Nanobody substitutions at the sugar-binding face of an Electrophorus galectin

A lone tryptophan marks this site on the Electrophorus galectin, sitting in a loop beside a sheet of histidines and asparagines. In galectins, this conserved ring stacks against the galactose of a bound sugar. The binder is a 119-residue nanobody, and both chains are numbered sequentially, so its positions do not follow an antibody numbering scheme. Nothing here is measured: the structures are predictions, and each outcome is a model's assessment of them.

Target sequence: MNGVVVQNMSFKAGQTLTVKGVPSIDSTNFAINVGNSSEDLALHINPRFDAHGDQQAVVCNSFQGGNWCQEHREGGFPFKQGEDFKIQITFNSEEFRIILPDGSEIHFPNRTGGKKYKYMHFEGEARIYSIEIK

Starting nanobody: QVQLQESGGGLVQAGGSLRLSCAASGSGFSTYDMGWYRQAPGKLRELVAAILSDGRIRYADSVKGRFTISRDNAKNTVYLQMNSLKAEDTAVYYCNALRERGGRFSNYWGQGTQVTVSS

In the starting model, the nanobody's CDR3 runs across the target from His44 and Trp68 to His121 and Glu123. CDR1, CDR2 and several framework residues meet the target loop that carries Asp50, His52 and Gly53. Each variant is built on the current lead, the best design so far, and compared with it.

1. The first variant changes binder Leu52 to Lys in CDR2, where the leucine rests against the target's His52. It is inferior by the score, and the model cannot place the nanobody with confidence. There are no reliable new contacts to read, but a charged, flexible chain is probably a poor substitute for a nonpolar surface against the histidine ring.

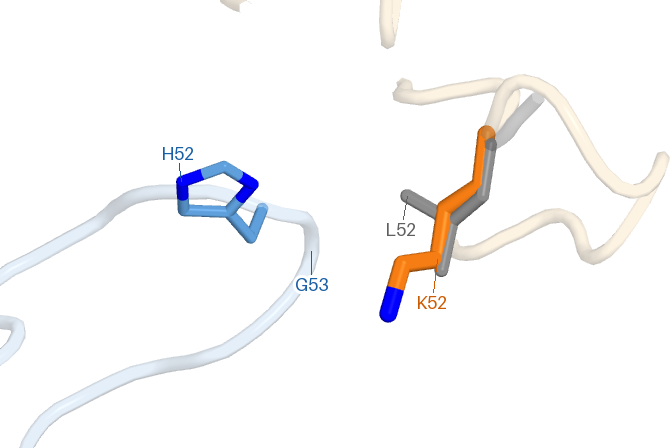
Leu52 to Lys near target His52 and Gly53, with the old side chain in gray, the new one in orange and target residues in blue. The close-ups each come from a single predicted structure, whose polar contacts are dashed; some don't hold up in repeat predictions, and the text doesn't count them.

2. Two binder substitutions come together, Arg58 to Ser in CDR2 and Gly102 to Pro in CDR3. The arginine lies against target Gly53, while the glycine only grazes Ser38, Leu41, Phe63 and Trp68. The score is essentially unchanged, so the current lead stays. Proline fits snugly against those same residues and serine makes slight contact with Gly53, but binder Arg101 loses its salt bridge to target Glu39. Gains and losses may cancel, and the effects of the two substitutions cannot be separated.

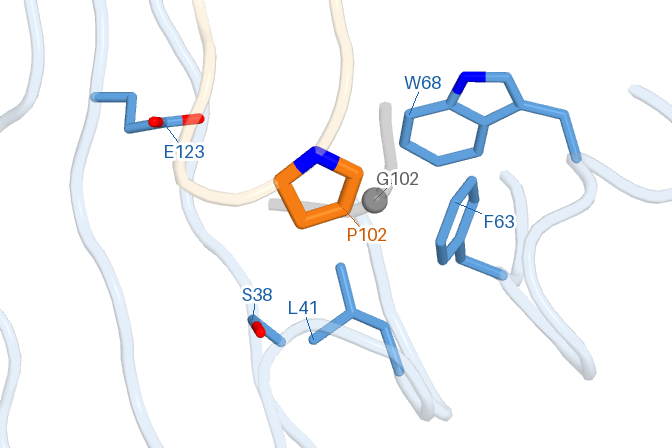
Gly102 to Pro among target Ser38, Leu41, Phe63 and Trp68.

3. In CDR3, binder Phe105 goes to Ser. The phenyl ring covers target Asn29, Phe30, Ala31, Glu123 and Gly124, and the backbone hydrogen-bonds to Glu123. The model rates this variant about level with the current lead, and it is not kept. Serine retains the backbone bond and touches only Glu123. The contacts do not explain why losing so much packing costs so little, though the backbone bond may be what counts here.

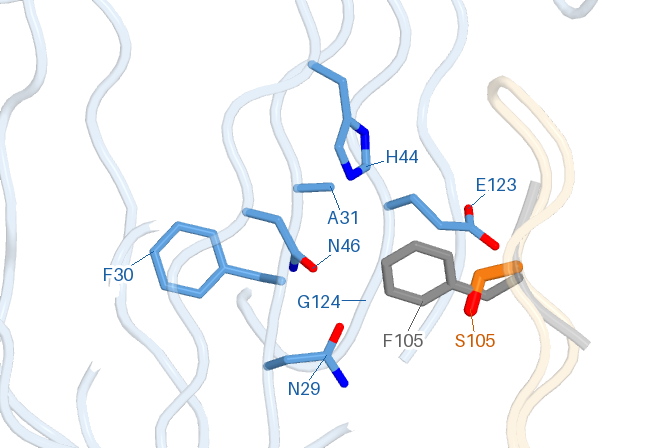
Phe105 to Ser beside target Asn29, Phe30, Ala31, Glu123 and Gly124.

4. Next door, binder Arg104, which leans on target His121, becomes Lys. The modelled interface is neither better nor worse to any real degree, and the arginine remains. Lysine merely brushes target Ser38, His121 and Glu123. Neither basic residue forms a salt bridge, which suggests that the positive charge is doing little.

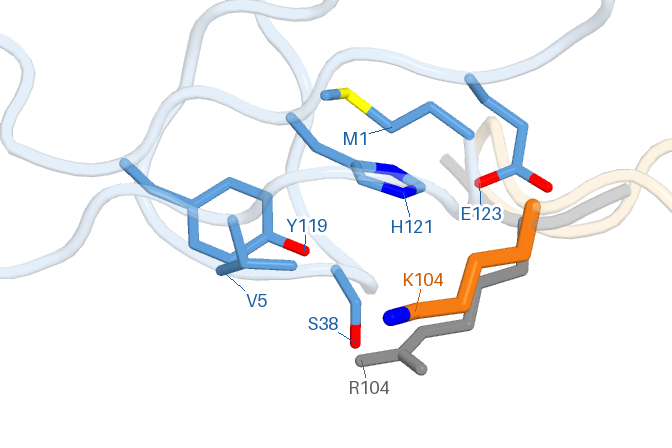
Arg104 to Lys near target Ser38, His121 and Glu123.

5. The same position is varied again, Arg104 to Tyr, replacing the long basic chain that lies on target His121. This substitution is computed to be favorable, and the variant becomes the current lead. Tyrosine sits against both Ser38 and His121, and binder Leu98 picks up a contact with target Ala51. A flat, rigid ring probably covers this patch better than the flexible chain of arginine or lysine.

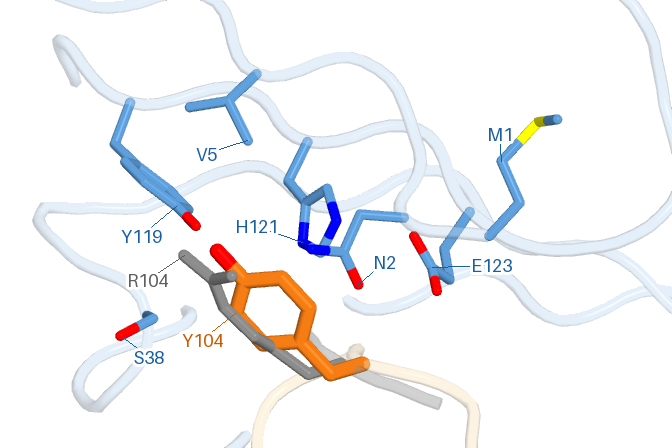
Arg104 to Tyr with target Ser38, Tyr119, His121 and Glu123.

6. Binder Gly103 changes to Thr. This CDR3 glycine lies close over the target sheet, lightly touching Asn33, Leu41, His44, Trp68, His121 and Glu123. By the model, the variant is far less likely to bind, and no dependable complex emerges. With target residues on so many sides, there is probably no room for a branched side chain. The loop may also need glycine's backbone freedom.

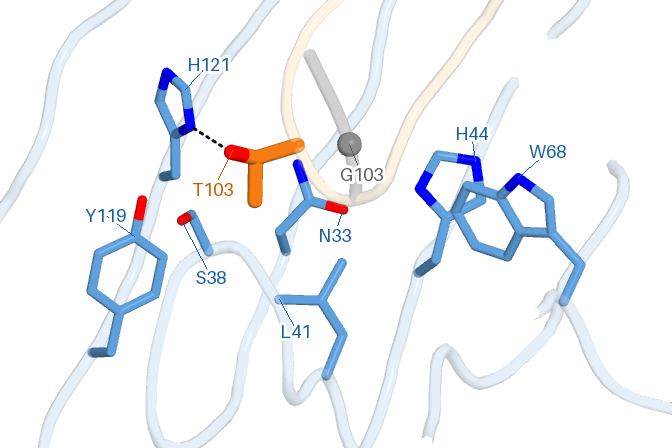
Gly103 to Thr amid target Asn33, Leu41, His44, Trp68 and His121.

7. Toward the end of CDR3, binder Asn107, which hydrogen-bonds to target Glu125, becomes Lys. The modelled interface improves, and the lysine is carried forward alongside Tyr104. It lies along Glu125, forms a salt bridge with it, and hydrogen-bonds to target Thr28 and Asn29. Binder Glu100 also gains a bond to Asn29, while the Leu98 contact with Ala51 lapses. The likely advantage is a positive charge with enough reach to meet both the carboxylate and the neighboring polar loop.

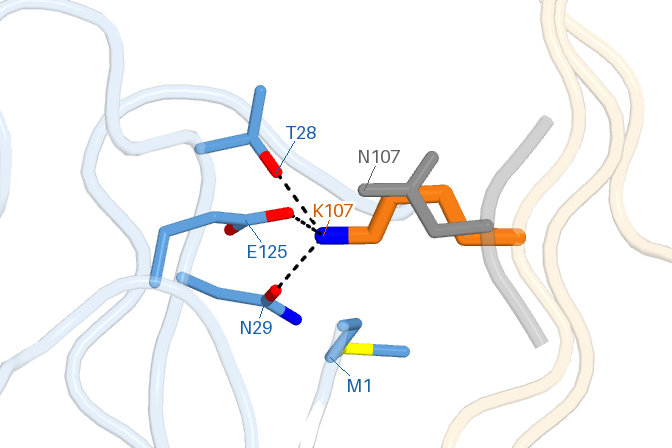
Asn107 to Lys beside target Thr28, Asn29 and Glu125.

8. Binder Tyr104 to Phe removes the hydroxyl from the ring resting on target Ser38 and His121. The result is inferior by the score, so tyrosine stays. Phenylalanine keeps both contacts and adds target Val5, so lost packing does not account for the drop. The hydroxyl presumably suits these partly polar surroundings, where target Tyr119 is a possible partner.

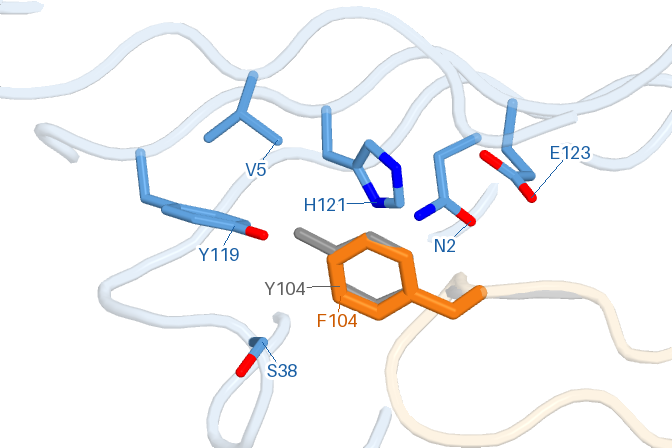
Tyr104 to Phe with target Val5, Ser38, Tyr119 and His121.

9. This variant combines binder Arg58 to Asn with Glu100 to Asp. The arginine contacts target Gly53. The CDR3 glutamate hydrogen-bonds to Asn29, His44 and His52, rests against His52, and bonds to Trp68 through its backbone. Together the substitutions are computed to be favorable, and both enter the current lead. Asn58 still meets Gly53. Asp100 gives up Asn29 and His52, keeps the bonds to His44 and Trp68, and now nestles against the tryptophan, while binder Arg101 gains contact with target Phe63. The shorter acid may seat the loop closer to Trp68, but neither substitution can be credited alone.

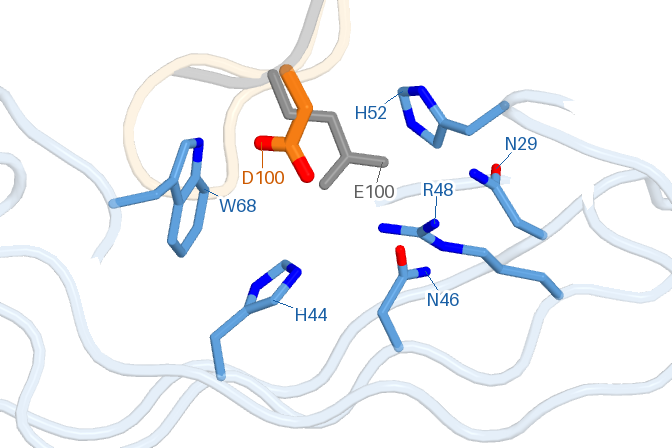
Glu100 to Asp among target Asn29, His44, His52 and Trp68.

10. Back in CDR2, binder Leu52 goes to Asp, putting an acid where the leucine meets target His52. The modelled interface deteriorates sharply, leaving no trustworthy placement of the nanobody. Since lysine also fares poorly here, the sign of the charge is unlikely to be the issue. Both results point to a need for nonpolar contact with the histidine.

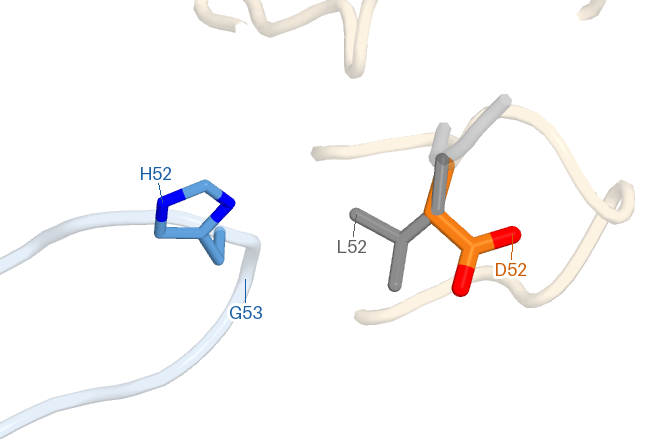
Leu52 to Asp near target His52 and Gly53.

11. Binder Gly103 to Asn places an amide where the glycine skims the target sheet around Asn33, His44 and His121. The substitution is computed to be strongly unfavorable, and the model settles on no convincing binding mode. Asparagine could in principle hydrogen-bond to these neighbors, but like threonine it is probably too large for the space.

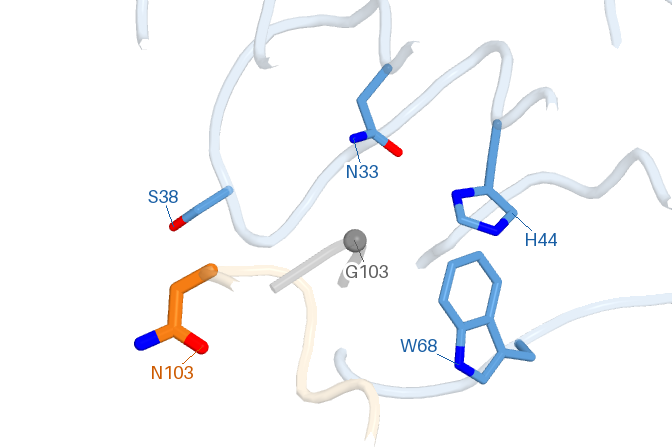
Gly103 to Asn, laid onto the earlier design's pose, with target Asn33, Ser38, His44 and Trp68.

12. Binder Gly103 to Ser puts a smaller polar group into the same lightly touching position between target Trp68 and His121. By the model this variant is less likely to bind, and glycine is retained. Serine does find a place, against target Asn33, Leu41 and His121, with hydrogen bonds to Ser38, Tyr119 and His121. Around it, however, binder Asp100 trades its bond to His44 for one to His52, Arg101 leaves Phe63, and Tyr104 loses a bond it makes to Tyr119 in the current lead. Even a small side chain seems to displace the loop, at a cost its own bonds do not repay.

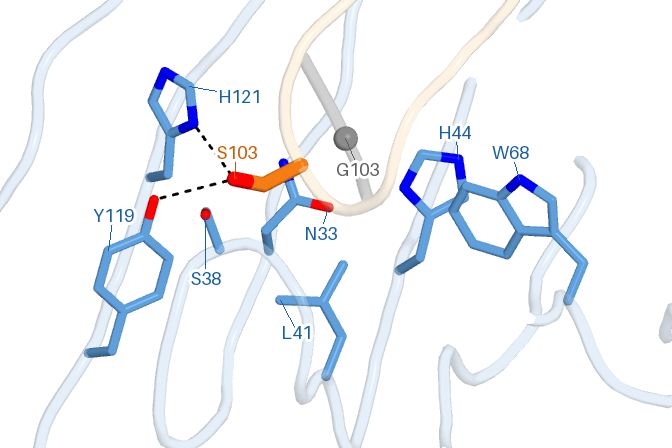
Gly103 to Ser with target Asn33, Ser38, Leu41, Tyr119 and His121.

13. Binder Asp100, which hydrogen-bonds to target His44 and lies against Trp68, becomes Leu. This variant is far inferior by the score. Leucine touches both residues and keeps the backbone bond to Trp68, but its side chain cannot hydrogen-bond to His44. Farther away, framework Tyr37 loses target Asp50 and Leu47 loses Gly53. Similar bulk without the carboxylate appears not to serve in this polar pocket.

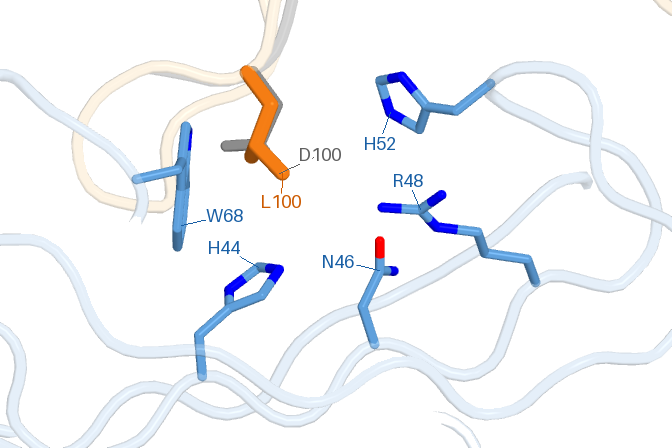
Asp100 to Leu beside target His44, Asn46, His52 and Trp68.

14. Binder Gly102 changes to Arg, at a spot where the glycine is in faint contact with target Ser38, Leu41, Phe63, Trp68 and His121. The model finds the variant much less likely to bind and yields no reliable arrangement of the two chains. Proline was tolerated here in an earlier, paired variant, so glycine is probably not essential. More likely, this largely nonpolar recess cannot hold a long, charged side chain.

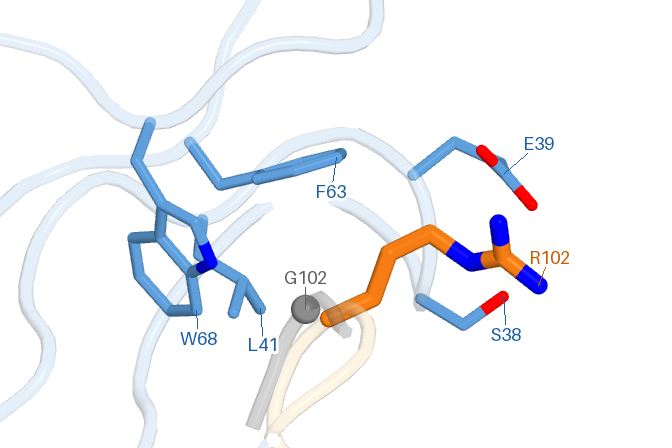
Gly102 to Arg among target Ser38, Glu39, Leu41, Phe63 and Trp68.

15. Binder Asp100 to Ser puts a short hydroxyl in place of the carboxylate that meets target His44 beside Trp68. The modelled interface deteriorates greatly. Only the backbone bond to Trp68 survives at this position, and binder Arg101 loses Phe63 while Lys107 loses its bond to Asn29 and its close fit against Glu125. Taken with leucine, this suggests that an acid reaching His44 helps hold the whole CDR3 in place.

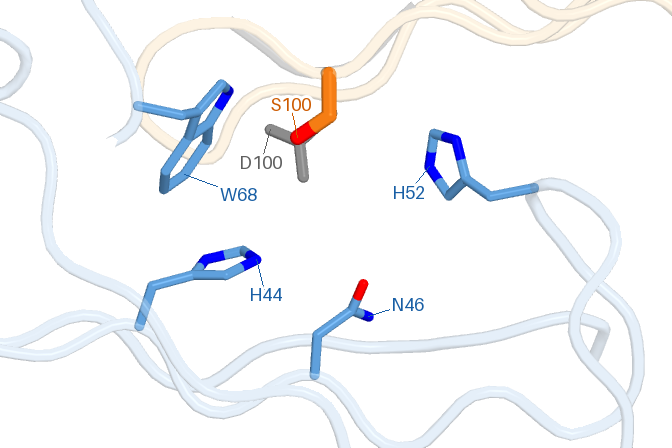
Asp100 to Ser near target His44, Asn46, His52 and Trp68.

The best design overall is variant 9, which carries Arg58 to Asn, Glu100 to Asp, Arg104 to Tyr and Asn107 to Lys. It is far superior to the starting nanobody by the score, and its interface is predicted with confidence.

Final nanobody: QVQLQESGGGLVQAGGSLRLSCAASGSGFSTYDMGWYRQAPGKLRELVAAILSDGRINYADSVKGRFTISRDNAKNTVYLQMNSLKAEDTAVYYCNALRDRGGYFSKYWGQGTQVTVSS

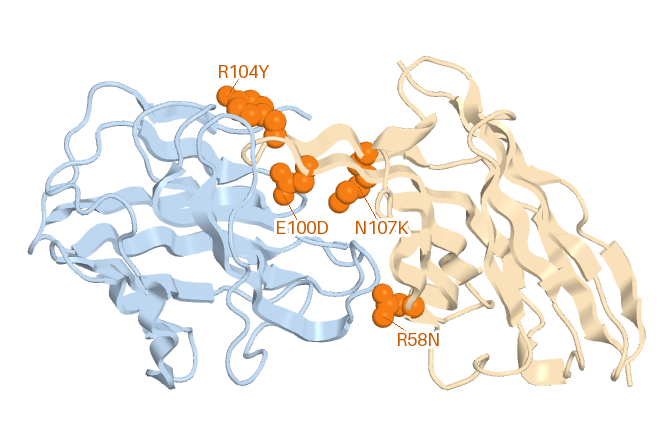
The whole final complex, with the target in pale blue, the binder in pale orange and the side chains that differ from the start as orange spheres.

The predictions favor a binder whose CDR3 lies close against the sheet, held by a few well-placed side chains. They favor an acid at binder position 100 to meet target His44 beside Trp68, tyrosine at 104 to cover Ser38 and His121 and bond to Tyr119, and lysine at 107 to reach Glu125, Thr28 and Asn29. Outside CDR3, nonpolar Leu52 is preferred against target His52, which binder Asp33 and Leu98 also contact. Binder positions 58 and 105 appear more forgiving, although 58 was only varied in pairs.

What the model disfavors is a charge at binder position 52, loss of the acid at 100, loss of the hydroxyl at 104, and crowding at the tip of the loop. Position 102 should stay compact, and 103 is best left as glycine, since even a serine that makes hydrogen bonds of its own is predicted to weaken binding.